Side-chain swaps in a minibinder against glycine cleavage system H protein

The target is glycine cleavage system H protein from the Terrabacteria group.

Target sequence: MYPDDLRYTAEHEWVRSPGETEGSVRVGITHFAQEQLGDIVYVQLPAVGDELTAGGVCGELESTKSVSELFAPLTGTVTARNDELDAAPEQVNADPYGAGWMIEIVPADPGAVDQLLTADDYRSQVEG

Starting minibinder sequence: SYRERQRILKETANDIIAILMEILNRHPKNPEAQRLQKRVRELLREVRDGEDVSLAAVEELIELIEEVARFARENQ

Structure prediction before any mutation:
Amino acid sequence: MYPDDLRYTAEHEWVRSPGETEGSVRVGITHFAQEQLGDIVYVQLPAVGDELTAGGVCGELESTKSVSELFAPLTGTVTARNDELDAAPEQVNADPYGAGWMIEIVPADPGAVDQLLTADDYRSQVEG
Amino acid sequence: SYRERQRILKETANDIIAILMEILNRHPKNPEAQRLQKRVRELLREVRDGEDVSLAAVEELIELIEEVARFARENQ
Repeated sequence: MYPDDLRYTAEHEWVRSPGETEGSVRVGITHFAQEQLGDIVYVQLPAVGDELTAGGVCGELESTKSVSELFAPLTGTVTARNDELDAAPEQVNADPYGAGWMIEIVPADPGAVDQLLTADDYRSQVEG
Repeated sequence: SYRERQRILKETANDIIAILMEILNRHPKNPEAQRLQKRVRELLREVRDGEDVSLAAVEELIELIEEVARFARENQ
């Protein structure tokens, strides 16, 4: 439920380091987050090249139950975007850590990933 | 009762809306699909956020069903 090789935010995002290429990280939402949202019908993601600020709103997920903002886990530049989610947003529910990935970022500070929550810390936050 | 009928109507509308979005999402770059997606998402927000499902919302839902069905036939 909480892959040990990931880092996490309090806003229920996960970060995989490295992403597809060295220097980048991959970002999505956790299994817990997609369960709370329900069936996702629409995803709005930032464009490649967009500059993000840690904690800032950078996207939107809309379900039949609610709307949730996607928060940037790190300051940096978007280098990849999962365009498959335009046609198949339900992949966020079906495979949140795999096919449901959302963006890749090159962090402005490469060390910032190490300041994010570990799986154990995130699990403690979610499970109390 | 009225409240039970409203709950059922809201749940049904949400299920139909999800189906309409699934159909339209298959054509993400099609301008007509994009226009219909906007109308469907607006209706979703009205149904989700409103206390009761209005007659106007039901009428819009019926119209969207017809338009999306026509779209799907024309874009198979």

Every structure and outcome described here comes from computational prediction, and none has been measured in an experiment.

The first variant, A18V in the binder's first helix, is predicted to bind more tightly than the starting design. Ala18 only grazes the target's Val41 and Thr64, while Val18 keeps those light contacts and also reaches the target's Asp39. Elsewhere, the binder's Asn14 and Leu44 settle against Thr64. The branched side chain probably fills space that alanine leaves open. This variant becomes the best design so far.

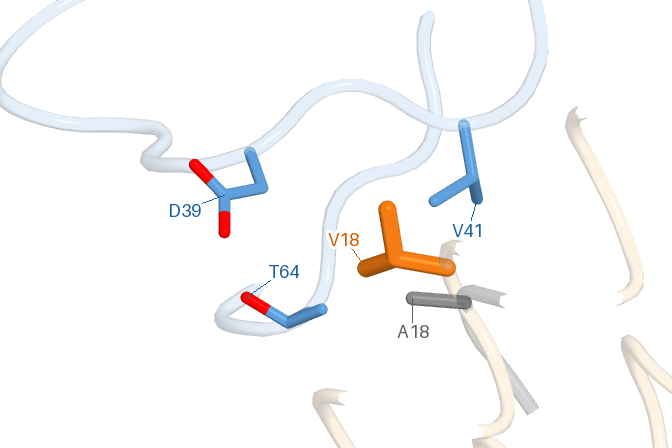
A18V beside the target's Asp39, Val41 and Thr64, with the old side chain in gray, the new one in orange and target residues in blue. Throughout, dashed lines are the polar contacts of just the one model drawn; only those that persist from model to model count as bonds in the text.

L44Y, in the second helix, brings a large predicted loss. Leu44 rests against the target's Glu62 and Thr64, but with tyrosine the binder cannot be placed reliably, so its new contacts are unknown. A rigid aromatic ring may be too bulky for this spot. Leucine stays.

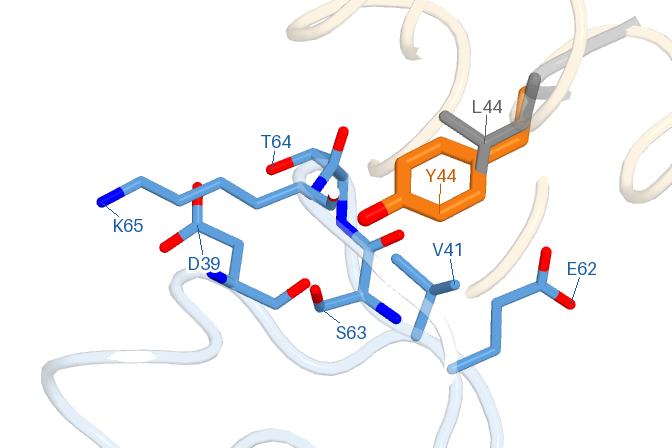
L44Y overlaid on the earlier design's pose, with the target's Asp39, Val41 and Glu62 through Lys65.

With P28H, in the loop after the first helix, computed binding goes down. Pro28 lies against the target's Asp86, and the histidine variant yields no trustworthy arrangement to compare. Proline restricts the backbone, so the swap may cost the loop its shape as well as that contact. It is not kept.

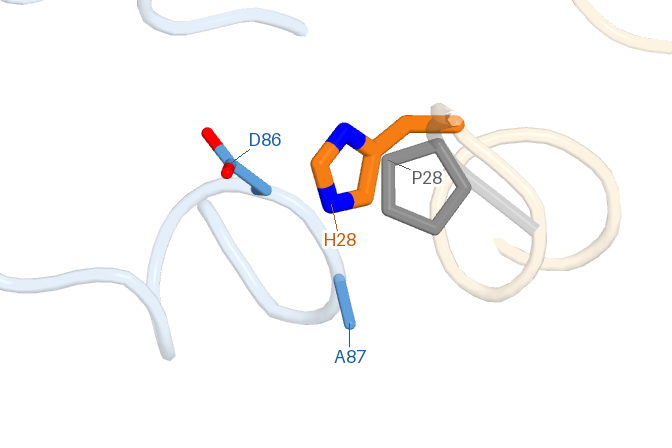
P28H superimposed on the earlier design's pose, near the target's Asp86 and Ala87.

R26K, near the end of the first helix, leaves predicted binding about the same. Arg26 has no lasting contact with the target, and Lys26 merely brushes the target's Ala87. Trading one flexible, positive side chain for another at the rim of the interface seems to matter little, and arginine is retained.

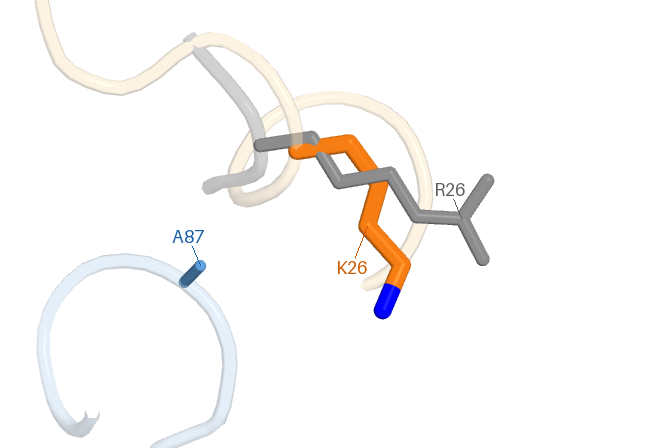
R26K next to the target's Ala87.

R48E, in the second helix, is predicted to impair binding. Arg48 forms a salt bridge with the target's Glu62, hydrogen bonds to the backbone of Ser63 and lies along the target loop of Thr64, Lys65 and Ser66. The variant's placement is uncertain, but glutamate cannot donate that hydrogen bond and would bring a negative charge toward Glu62. Either could account for the loss, and the swap is dropped.

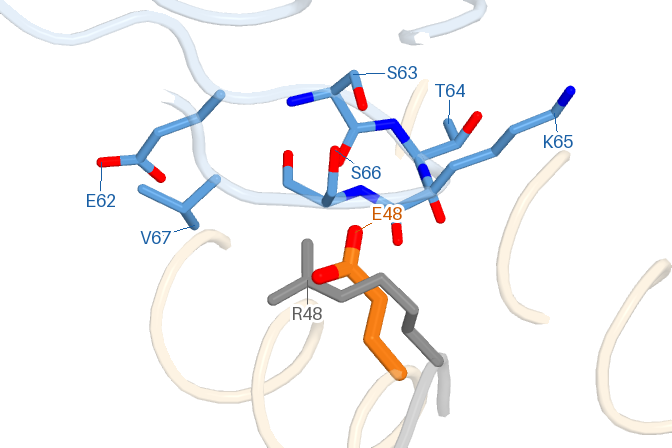
R48E with the target's stretch from Glu62 to Val67.

The R26Y variant scores far below the best design so far. Arg26 holds no steady contact for the swap to break, and no dependable complex emerges with tyrosine, so the contacts do not explain the result. Since lysine is tolerated here, the position may prefer a flexible or positive side chain to a ring. Arg26 remains.

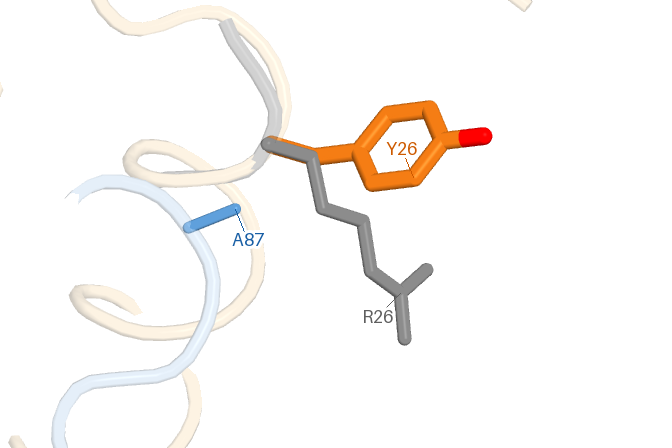
R26Y laid over the earlier design's pose, beside the target's Ala87.

M21K, in the first helix, is predicted to bind more weakly. Met21 makes a hydrophobic contact with the target's Val41, on a strand, whereas the lysine variant has no well-defined position on the target. Lysine is similarly long and flexible, but its charged tip is presumably a poor partner for valine. Methionine is kept.

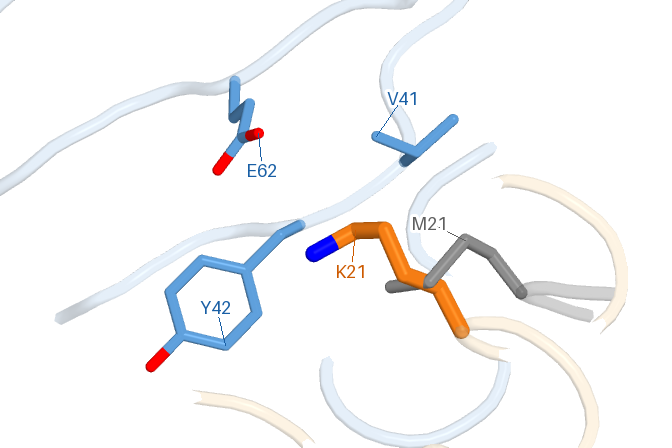
M21K with the target's Val41, Tyr42 and Glu62.

Computed binding goes up with E22R, one residue along the same helix. Glu22 makes no consistent contact, while Arg22 just reaches Glu90 on a target helix. The touch is light, so the benefit is probably electrostatic: a positive charge replaces a negative one near an acidic residue. E22R joins A18V in the best design so far.

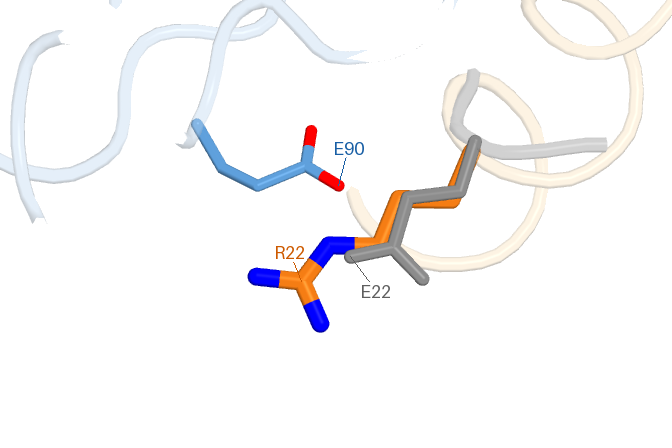
E22R and the target's Glu90.

Tried on this updated design, L44Y again causes a steep predicted loss. Leu44 still sits against the target's Glu62 and Thr64, and the tyrosine variant again cannot be positioned with confidence. The change at binder position 22 apparently does nothing to accommodate a ring here, and the swap is discarded.

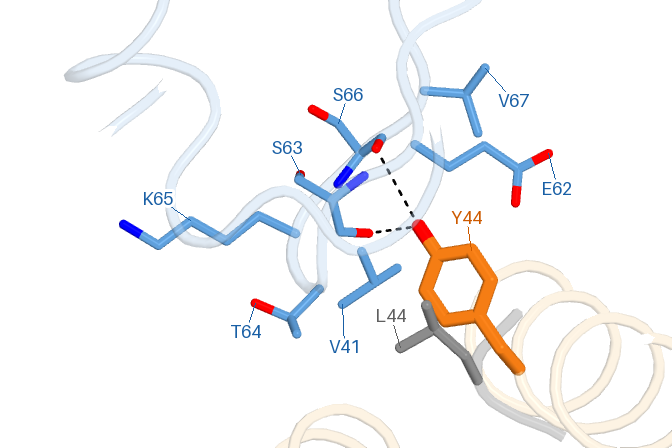
L44Y with the target's Val41 and Glu62 through Val67.

M21E is predicted to bind far more weakly. It removes the methionine that covers the target's Val41, and the resulting complex is too uncertain to read. With both charges now disfavored, this position seems to need a nonpolar side chain. Glutamate may be especially costly because the target's site is already rich in acidic residues. Met21 stays in place.

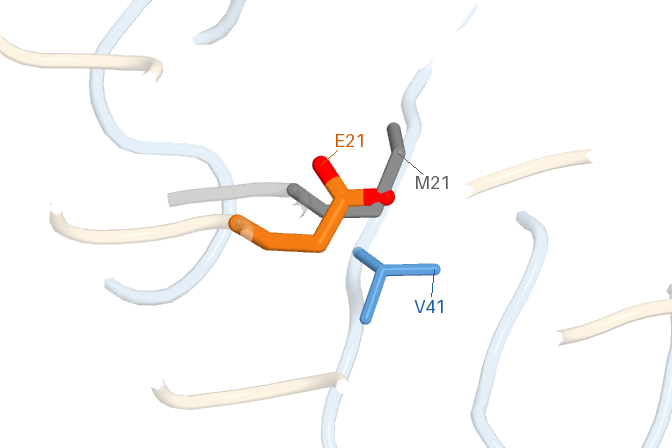
M21E beside the target's Val41.

R45Y, in the second helix, sends computed binding sharply down. Arg45 lies against the target's Glu62 and forms a salt bridge with it. Tyr45 still touches Glu62 and hydrogen bonds to it, but carries no charge. Its binder neighbors suffer too: Arg41 loses its salt bridge to the target's Glu60, Arg48 loses its bridge to Glu62, and Leu44 comes away from Glu62. The swap appears to unsettle a whole network of charge pairs, and it is not carried forward.

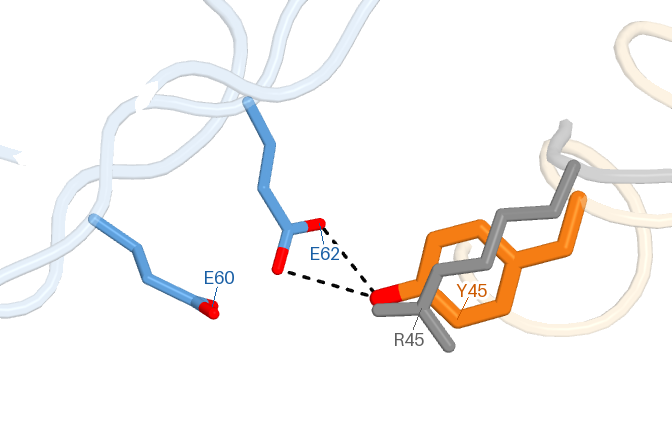
R45Y with the target's Glu60 and Glu62.

V18A, which restores the starting residue, gives a predicted loss. In the best design so far, Val18 presses against the target's Asp39. Ala18 only skims Asp39, Val41 and Thr64, and the binder's Arg48 loses its contact with Thr64. This agrees with the first variant in suggesting that the extra bulk helps seat the helix, so valine is retained.

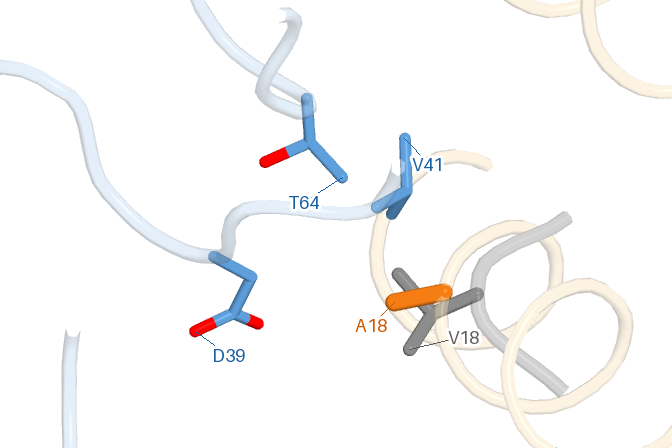
V18A near the target's Asp39, Val41 and Thr64.

E66K, in the binder's third helix, makes no appreciable difference to predicted binding. Neither the glutamate nor the lysine engages the target in any steady way. Set beside E22R, this suggests that reversing a negative charge helps only when an acidic partner is within reach. The swap is left out.

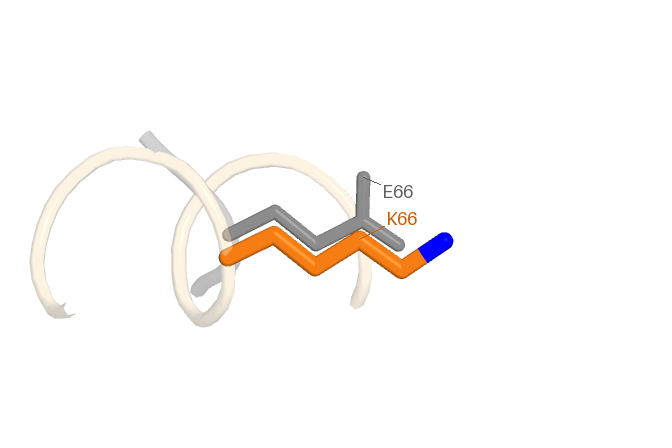
E66K, with no target residue close enough to be drawn.

The R48Q variant scores about level with the best design so far. Glutamine gives up arginine's salt bridge to the target's Glu62, but it hydrogen bonds to the target backbone at Ser63 and Thr64 and still touches Ser66. The rest of the interface shifts. The binder's Val18 and Met21 gain contact with the target's Val41 and Tyr42, respectively, while its Arg41 loses the bridge to the target's Glu60 and its Leu44 leaves Glu62 and Thr64. These changes may cancel out. Taken with R48E, the result suggests that a neutral hydrogen bond donor can serve here while a negative charge cannot. Arg48 is kept.

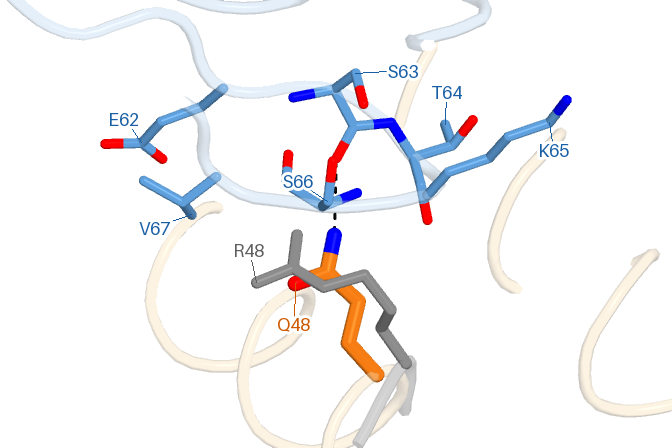
R48Q alongside the target's Glu62 through Val67.

R41K, in the second helix, is predicted to impair binding. Arg41 leans on the target's Tyr42 and forms salt bridges with Glu60 and Glu62. Lys41 keeps the Tyr42 contact but makes neither bridge, and a new contact between the binder's Leu44 and the target's Val41 does not make up the difference. Charge alone seems insufficient, probably because arginine's longer reach and broad tip let it span the glutamates. Arginine stays.

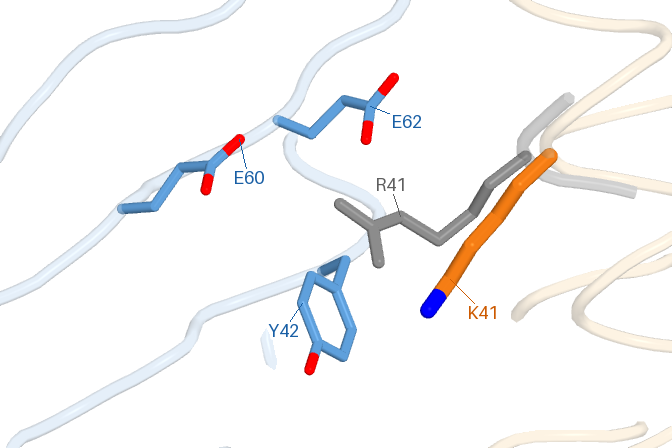
R41K with the target's Tyr42, Glu60 and Glu62.

Computed binding is essentially unchanged by Q34K, early in the second helix. Neither Gln34 nor Lys34 makes a stable contact with the target, so the added charge seems to have nothing to pair with. The swap is not adopted.

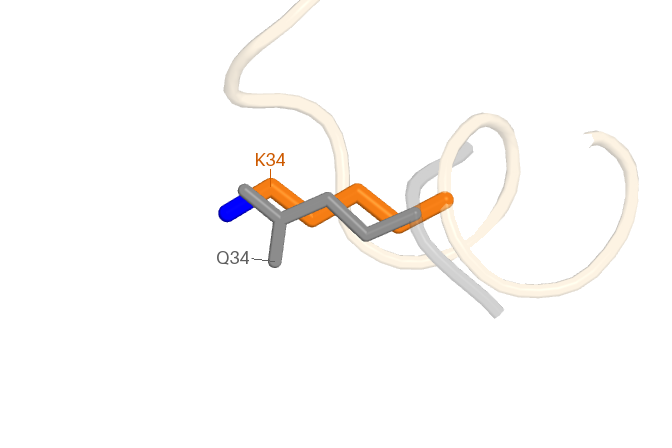
Q34K, with no target residue near enough to appear.

N14L, in the first helix, produces a large predicted gain. Asn14 and Leu14 both lie against the target's Thr64. Meanwhile, the binder's Arg48 fits more closely against the target's Glu62, and the binder's Leu44 loses its contact with Thr64. Leucine may cover threonine's methyl group better and avoid the cost of burying a polar amide, though these modest contact changes do not fully explain the size of the gain. The swap is kept.

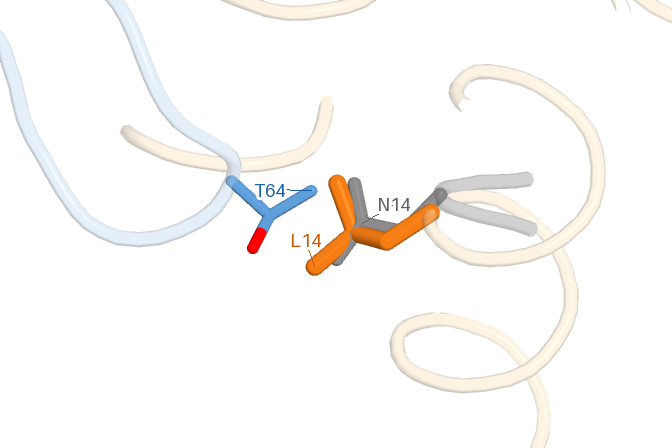
N14L beside the target's Thr64.

The best design overall carries N14L, A18V and E22R. It is predicted to bind far more tightly than the starting design, and its interface is modelled with confidence.

Final sequence: SYRERQRILKETALDIIVILMRILNRHPKNPEAQRLQKRVRELLREVRDGEDVSLAAVEELIELIEEVARFARENQ

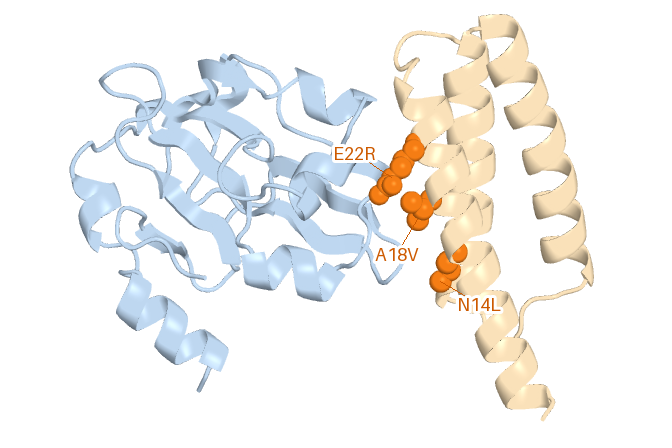
The whole final complex, with the target in pale blue, the binder in pale orange and the side chains changed by N14L, A18V and E22R as orange spheres.

Against this target, the predictions favor a nonpolar face on the binder's first helix. Leucine at position 14 meets the target's Thr64, valine at 18 meets its Asp39 and Val41, and methionine at 21 also covers Val41. Further along, arginine at 22 suits the target's Glu90, and proline at 28 is preferred to histidine in the loop. The binder's Asn25 hydrogen bonds to the target backbone at Val41 and touches Ala87 and Pro89, though no variant tests its importance. Also untested is the binder's Asp15, whose closeness to the target's Asp39 may be a source of repulsion.

On the second helix, the predictions favor arginines at 41 and 45 facing the acidic patch formed by the target's Glu60 and Glu62, with leucine at 44 beside them. Position 48 appears to need a hydrogen bond donor for the target backbone around Ser63, and arginine and glutamine serve about equally. The choices predicted to weaken binding are tyrosine at binder positions 26, 44 or 45, either charge at 21, glutamate at 48, lysine at 41 and alanine at 18. Extra positive charge away from the interface, at 34 or 66, brings no computed benefit.